# Side-chain edits in a nanobody against a Bacillus SunI-like protein

A surface that mixes charged and nonpolar groups poses an awkward chemical problem: a binder has to cover the hydrocarbon without cutting charges off from water and leaving them unpaired. The site studied here, on the sublancin immunity protein SunI-like PH domain-containing protein from Bacillus, was of this kind. Valines alternated with aspartates along a strand, with helices and basic side chains nearby.

Everything said here about structures and binding comes from computational prediction, not from measurement.

Target sequence: MADINVRKSKEYLMIEWQTAEINIPLEDIVDVDGGNNDILEKSDIVKIGKRNERSDYILIRTKKFDYALFTMDKDLLLNKINL

Starting nanobody (VHH) sequence: AVQLQASGGGFVQPGGSLRLSCAASGFGSIIPVLGWFRQAPGKEREFVSAINILIDKPYYADSVKGRFTISRDNSKNTVYLQMNSLRAEDTATYYCARLNPDFIDFPRDIGAYDVWGQGTQVTVSS

Structure prediction before any mutation:
């Protein structure tokens, strides 16, 4: 199965995994944190991607929901979000 | 942890130009909003300009509109403040700061900023 992918349009951050697509308005994004955290056990975080011992995650905080994006290549996702 | 480094200050004659840079560093983070503030001796620190880099939306204080332009380098995590048509009242120490994510809707509010860089001195004098 393919890893999680992100794309950035003029208005949205588009998160794709398997058949799912989540579109987050860019104006709703308040923080993008690529550091490893101990807070992922909170139930109010929407988790996307394959979670295993080798994957790492990026935390996207928004005005509505927080999203954890599990990936094997964190730097690739951060670069796509930043560009 | 995010660290901010402001640079580019100096001496300039009235009507001159300077470009300030704010370089952000920190592992694995993207800072959506960076702002510039300034403080002249004996005065309170005041808002100058900010940019939300995710939507490319700039903000300006009325006193600098049309003279200052904020921009960013997509590849280097750096924000610039181009200051043209400088006046004596622009003399100040200029500070770069990160907007607290909890206050994303308040980019003009000094109290909404939670990480501050060292200042860089801008002096406009004949």
């Amino acid at each position: 199965m393919a890893d999680i992918n992100v794309r950035k349009s003029k208005e949205y951050l588009m998160i794709e995994w398997q058949t799912a697509e989540i579109n987050i308005p860019l104006e709703d994004i308040v923080d993008v944190d690529g550091g490893n955290n101990d807070i992922l056990e909170k139930s109010d975080i929407v988790k996307i991607g394959k979670r295993n011992e080798r994957s790492d995650y990026i935390l996207i905080r928004t005005k509505k929901f927080d999203y954890a994006l599990f990936t094997m290549d964190k730097d690739l996702l951060l670069n796509k979000i930043n560009l | 942890a995010v660290q901010l480094q402001a640079s580019g200050g100096g001496f300039v004659q009235p009507g001159g130009s300077l470009r300030l840079s704010c370089a952000a560093s920190g592992f694995g983070s993207i800072i959506p909003v960076l702002g510039w503030f300034r403080q002249a001796p004996g005065k309170e620190r005041e808002f100058v300009s900010a940019i939300n880099i995710l939507i490319d939306k700039p903000y300006y204080a009325d006193s600098v509109k049309g003279r200052f332009t904020i921009s960013r380098d997509n590849s280097k995590n750096t924000v610039y403040l181009q200051m043209n048509s400088l006046r004596a009242e622009d003399t100040a120490t200029y500070y770069c700061a990160r907007l607290n994510p909890d206050f994303i809707d308040f980019p003009r509010d000094i109290g909404a900023y939670d990480v501050w860089g060292q200042g860089t001195q801008v002096t406009v004098s004949s």

Residues were numbered sequentially along each chain, not by an antibody scheme. Each candidate was made from the best design so far, called the reference, and compared with it.

## Ser29Arg

Ser29, in the binder's CDR1 loop, only grazed target Val32, Asp33 and Gly34. In the presence of Ser29Arg, predicted binding appeared enhanced.

The arginine formed salt bridges with target Asp31 and Asp33 and lay against Asp33. Its length and positive charge probably let it engage an acidic patch that serine could hardly reach. This candidate became the reference.

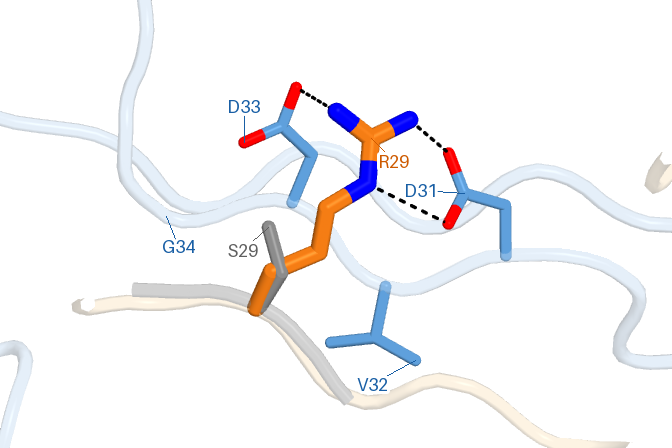
Ser29Arg beside target Asp31, Val32, Asp33 and Gly34, with the old side chain gray, the new one orange and target residues blue. In every panel, a dashed line is a polar contact in that particular model; some don't hold up in repeat predictions, and the text doesn't count them.

## Ile30Tyr

Binder Ile30, in CDR1, shared a backbone hydrogen bond with target Val32 and nestled among Val32, Leu78, Ile81 and Asn82. The Ile30Tyr candidate was predicted to associate far less readily than the reference.

No reliable bound arrangement emerged. The largely nonpolar space between the target's strand and helix may have been unable to accommodate a phenol ring. Isoleucine stayed.

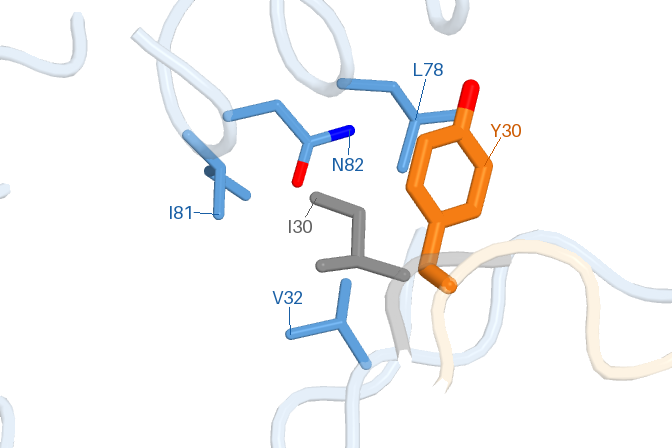
Ile30Tyr with target Val32, Leu78, Ile81 and Asn82.

## Asp102Glu

In the reference, CDR3 residue Asp102 formed a salt bridge with target Arg61. With Asp102Glu, computed binding stayed about where it was.

The glutamate kept no consistent contact, while binder Arg72 gained a hydrogen bond to the backbone of target Leu83. Either the salt bridge contributed little or the new bond offset its loss. The edit was not carried forward.

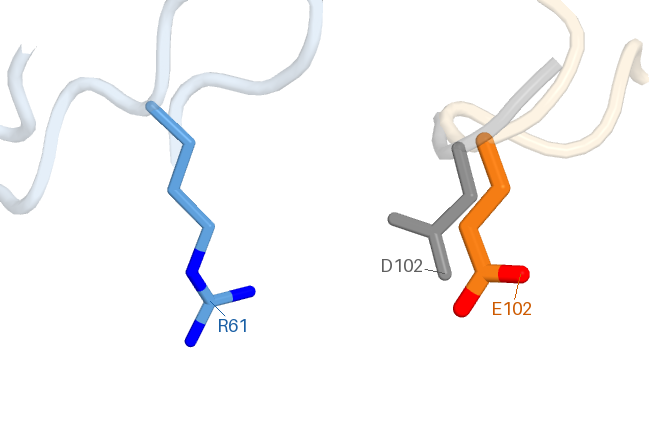
Asp102Glu with target Arg61.

## Arg29Tyr

Binder Arg29 paired with target Asp31 and Asp33. When Arg29Tyr was put into the binder, predicted affinity fell.

Tyrosine still rested against Asp33, but the salt bridges were gone. This suggested that bulk alone did not account for the advantage of arginine, which was retained.

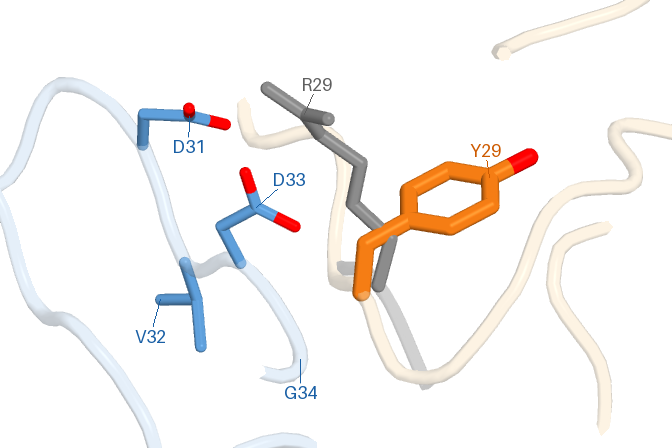
Arg29Tyr with target Asp31, Val32, Asp33 and Gly34.

## Ile30Trp

Ile30Trp placed the largest aromatic side chain where the binder's isoleucine met target Val32, Leu78, Ile81 and Asn82. The candidate showed much poorer predicted binding.

It could not be placed on the target with confidence and was dropped. Tryptophan is amply hydrophobic, so the size and shape of its rigid ring system were the likelier difficulty.

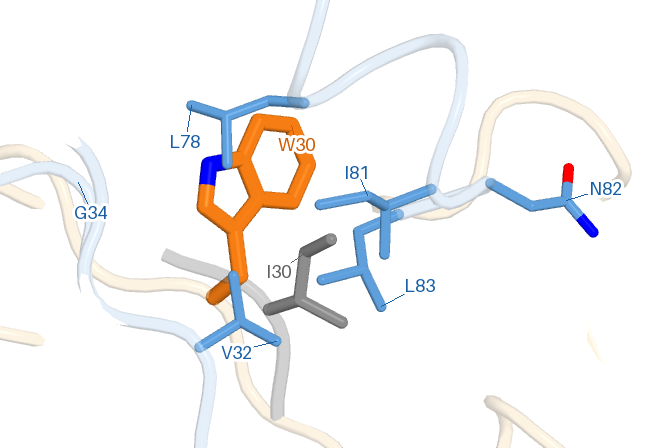
Ile30Trp with target Val32, Gly34, Leu78, Ile81, Asn82 and Leu83.

## Ile30Val

Ile30Val removed one carbon from the same CDR1 side chain, which lay between target Val32 and the helix bearing Leu78 and Ile81. With valine present, modelled binding appeared greatly diminished.

The bound geometry was uncertain. Valine keeps the branching and nonpolar character of isoleucine, so the result hinted that this space had to be filled closely. The reference was unchanged.

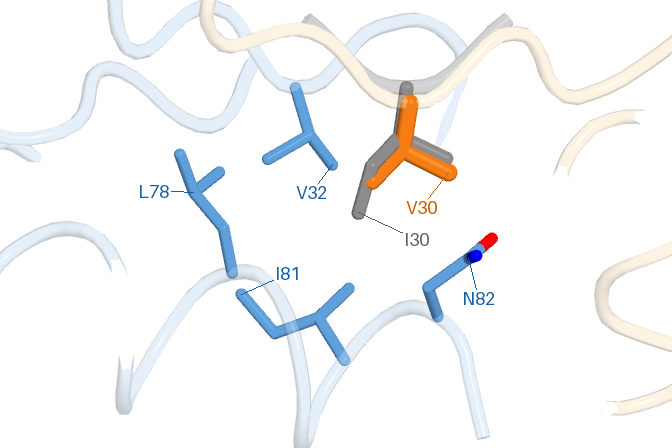
Ile30Val with target Val32, Leu78, Ile81 and Asn82.

## Ile30Glu

Ile30Glu introduced an acid at the binder position that touched target Val32, Leu78, Ile81 and Asn82. This candidate was computed to associate much less readily than the reference.

No dependable complex was obtained, and the edit was set aside. A carboxylate among these mostly nonpolar neighbours would probably have lost its water without gaining a countercharge.

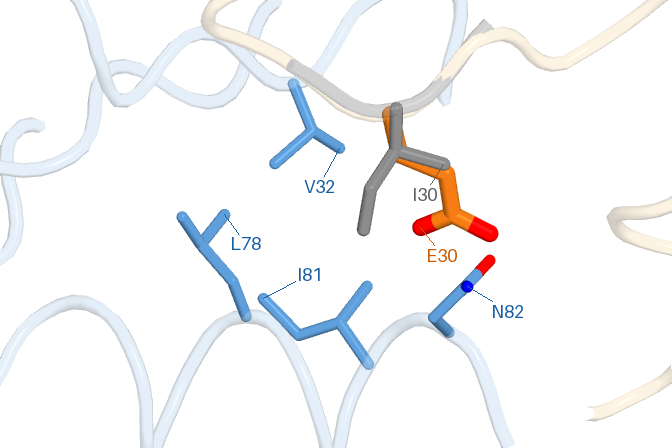
Ile30Glu laid onto the earlier design's pose, with target Val32, Leu78, Ile81 and Asn82.

## Pro101Tyr

Pro101, in the binder's CDR3, lay against Val30 and Asp31 of the target strand. With Pro101Tyr, predicted binding went down sharply.

The model offered no trustworthy placement from which to read new contacts. Tyrosine may have crowded the strand, or the loop may have needed the backbone restraint of proline, which was kept.

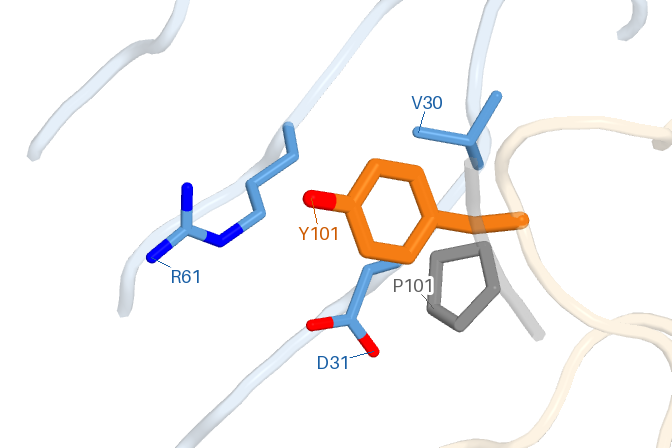
Pro101Tyr with target Val30, Asp31 and Arg61.

## Ile30Lys

Ile30Lys gave the binder a flexible, positive side chain in place of the one touching target Val32, Leu78, Ile81 and Asn82. When it went in, expected affinity fell steeply.

The candidate had no well-defined binding mode and was discarded. Burying the charge was probably costly, although the uncharged replacements suggested that losing isoleucine's shape was damaging in itself.

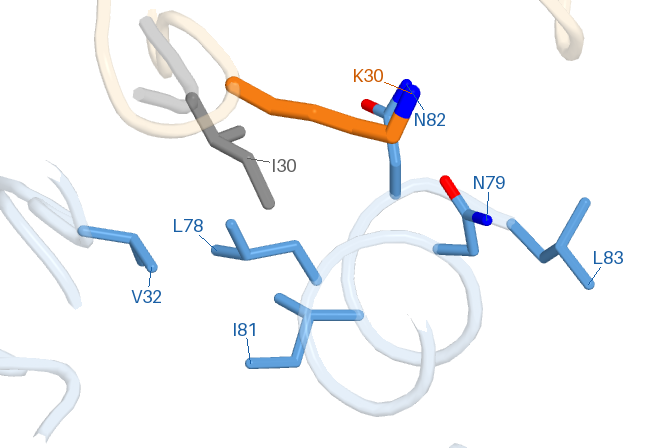
Ile30Lys laid onto the earlier design's pose, with target Val32, Leu78, Asn79, Ile81, Asn82 and Leu83.

## Arg29Lys

Arg29Lys kept the positive charge of the CDR1 residue that bridged target Asp31 and Asp33. The candidate showed poorer computed binding.

Lysine preserved the packing and salt bridge with Asp33 but lost the link to Asp31. Arginine's broad guanidinium group seemed better able to span the neighbouring acids than a compact ammonium group. Arg29 remained in the reference.

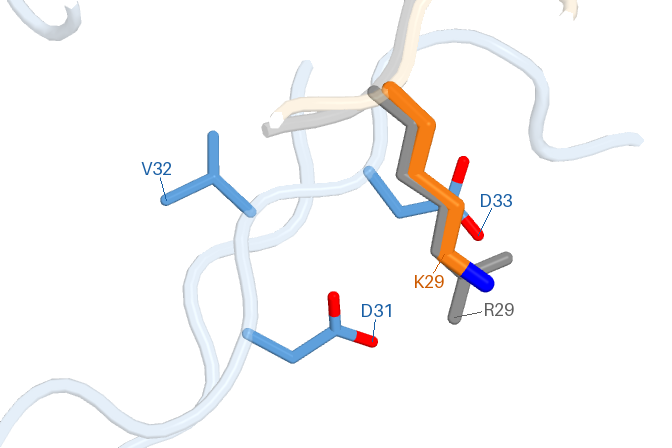
Arg29Lys with target Asp31, Val32 and Asp33.

## Asp105Gln

Binder Asp105, in CDR3, formed a salt bridge with Lys63 in a target loop. In the presence of Asp105Gln, predicted binding appeared severely diminished.

No convincing complex was found, and aspartate stayed. Neutral glutamine cannot form a salt bridge, which pointed to the charge pair as important, though the longer side chain could also have contributed.

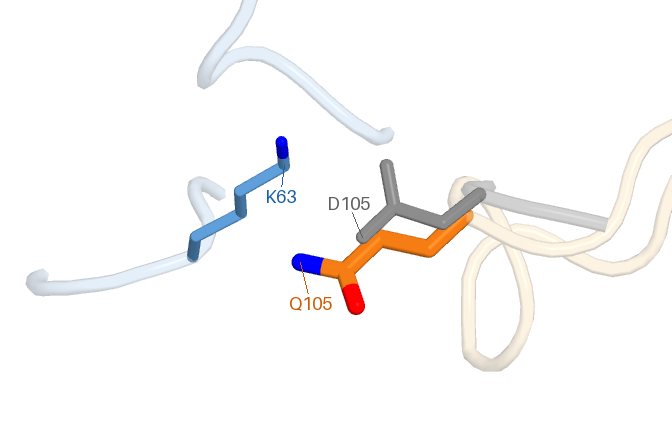
Asp105Gln with target Lys63.

## Gly28Lys

Gly28, in the binder's CDR1, was hydrogen-bonded backbone to backbone with target Gly34. The Gly28Lys candidate was predicted to associate about as readily as the reference.

Lysine kept that bond, added a backbone bond to target Gly35, touched Gly34 and Leu78, and formed a salt bridge with Asp75. Binder Arg72 also gained a hydrogen bond to the backbone of target Leu83. The cost of ordering and partly desolvating a lysine may have cancelled these gains. The edit was not adopted.

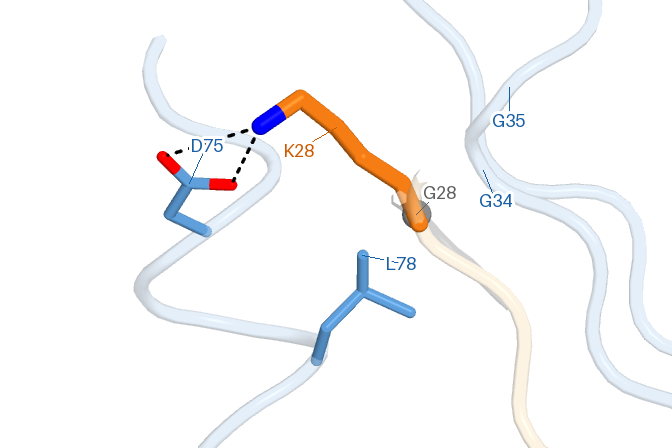
Gly28Lys with target Gly34, Gly35, Asp75 and Leu78.

## Ile55Trp

Binder Ile55, in CDR2, rested on Leu26 and Glu27 in a helical part of the target. With Ile55Trp, modelled binding dropped a long way.

The binder's position could no longer be assigned reliably. The indole may have been too bulky for this contact, but a single replacement could not define what else would fit. Isoleucine was retained.

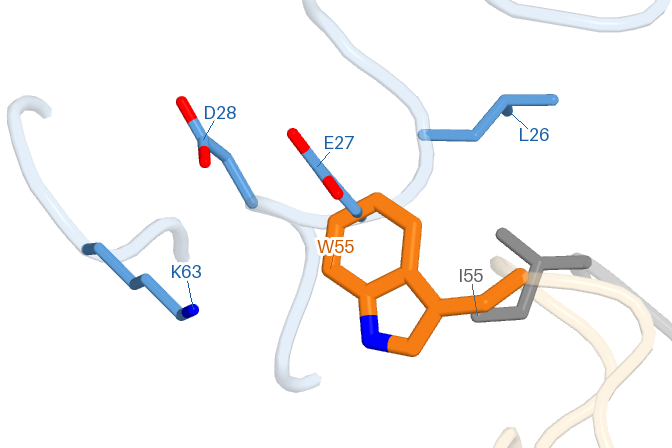
Ile55Trp laid onto the earlier design's pose, with target Leu26, Glu27, Asp28 and Lys63.

## Pro101Glu

Pro101Glu replaced the CDR3 proline that contacted target Val30 and Asp31. When it was put into the binder, predicted affinity fell far below that of the reference.

No credible pose resulted, and the edit was dropped. Repulsion from Asp31 was possible, but neutral tyrosine had also fared badly here. Loss of proline's compact, rigid ring was the simpler shared explanation.

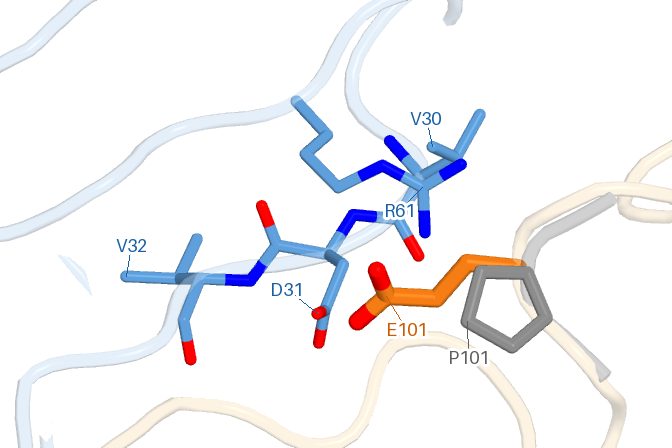
Pro101Glu laid onto the earlier design's pose, with target Val30, Asp31, Val32 and Arg61.

## Ile53Glu

Ile53, in the binder's CDR2, made only glancing contact with target Asn82. The Ile53Glu candidate showed far poorer predicted binding.

Its placement was unresolved, and so marginal a contact did not explain so large a loss. Isoleucine, which stayed, may have supported the binding loops from within.

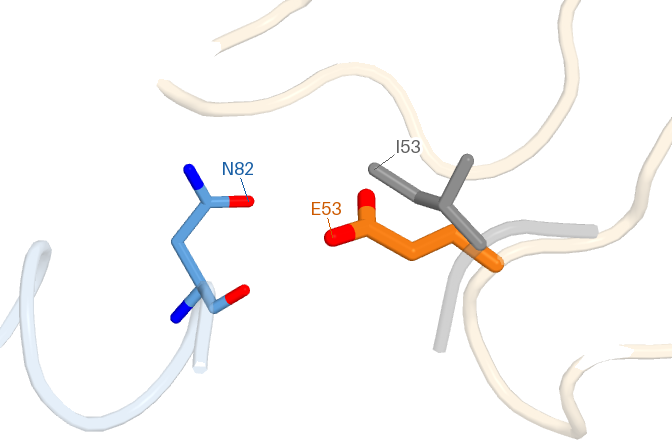
Ile53Glu laid onto the earlier design's pose, with target Asn82.

## Pro32Ile

Binder Pro32, in CDR1, sat against target Val30 and Asp31. In the presence of Pro32Ile, computed binding appeared greatly enhanced.

Isoleucine only brushed target Ile29, Val30, Asp31 and Val32, so direct contacts did not account for the gain. Removing proline's constraint may have let CDR1 settle more comfortably along the strand. This candidate, which also carried Ser29Arg, became the reference.

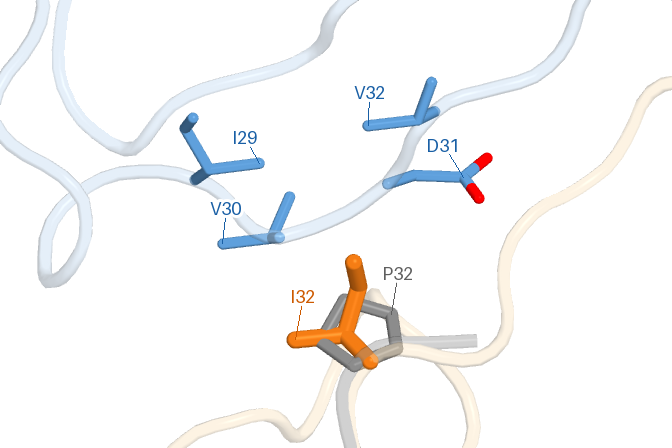
Pro32Ile with target Ile29, Val30, Asp31 and Val32.

## Asn52Arg

Asn52, in the binder's CDR2, had no persistent contact with the target. The Asn52Arg candidate was expected to associate about as readily as the reference.

Arginine hydrogen-bonded to the backbone of target Glu27 and Ile29 but came close to the positive Lys63. Binder Arg29 also now lay near target Arg61. Repulsion between like charges plausibly balanced the new bonds, and the edit was not carried forward.

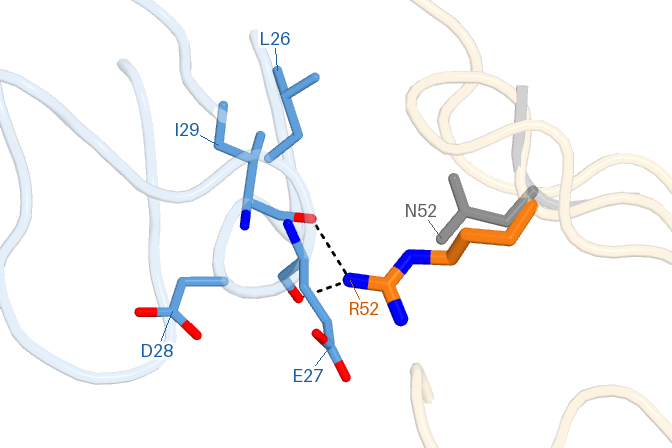
Asn52Arg with target Leu26, Glu27, Asp28 and Ile29.

## Leu34Thr

Binder Leu34, in CDR1, made no lasting contact with the target. When Leu34Thr was introduced, predicted affinity rose.

Threonine did not engage the target either. Elsewhere, binder framework residue Asn74 gained packing and hydrogen bonds with target Asn82, and binder Arg72 was no longer close to the like charge of target Lys8. The smaller side chain may have acted indirectly, shifting how the nanobody sat. The edit was kept.

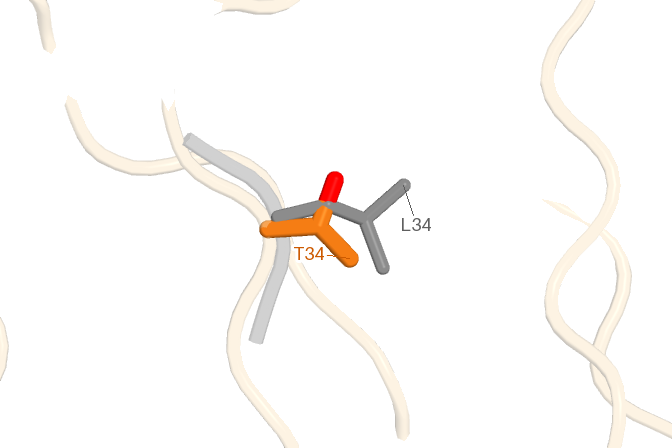
Leu34Thr, with no target residue close enough to be drawn.

## Ser29Arg, Pro32Ile and Leu34Thr together

The best design overall carried these three edits. Its predicted binding ranked far above that of the start, and its interface was modelled with confidence.

Final sequence: AVQLQASGGGFVQPGGSLRLSCAASGFGRIIIVTGWFRQAPGKEREFVSAINILIDKPYYADSVKGRFTISRDNSKNTVYLQMNSLRAEDTATYYCARLNPDFIDFPRDIGAYDVWGQGTQVTVSS

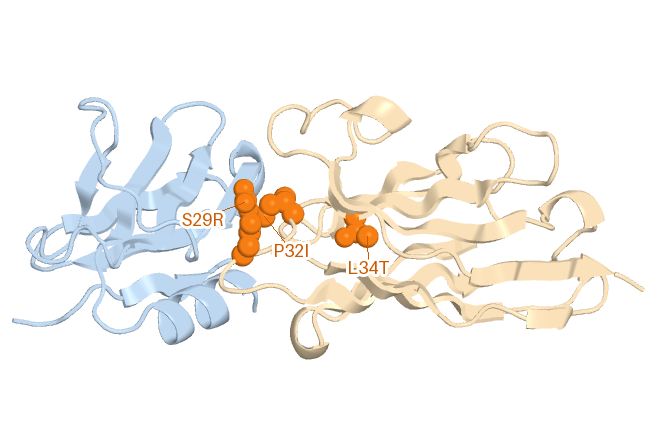
The whole final complex, with the target pale blue, the binder pale orange and the side chains that differ from the start as orange spheres.

## What the predictions favored

The predictions favored a CDR1 that ran along the target strand, with backbone hydrogen bonds from binder Gly28 to target Gly34 and Gly35, and from binder Ile30 to target Val32. Position 30 called for isoleucine against target Val32, Leu78, Ile81 and Asn82; the smaller, aromatic and charged replacements all fared far worse. At binder position 29, arginine spanned target Asp31 and Asp33 and was preferred to serine, tyrosine and lysine.

In the other binder loops, the models favored Asp105 opposite target Lys63, a compact Pro101 against the strand, and Ile55 on target Leu26 and Glu27. The pairing of binder Asp102 with target Arg61 appeared more dispensable. Binder positions with little direct contact also mattered, with isoleucine preferred at 32 and 53 and threonine at 34.

The changes to avoid were large rings at binder positions 30, 55 and 101, glutamate at 30, 53 and 101, and a neutral amide at 105. Extra contacts from lysine at 28 or arginine at 52 brought no clear predicted benefit. Overall, the predictions favored closely fitted aliphatic side chains, flanked by charges placed to meet their opposites on the target.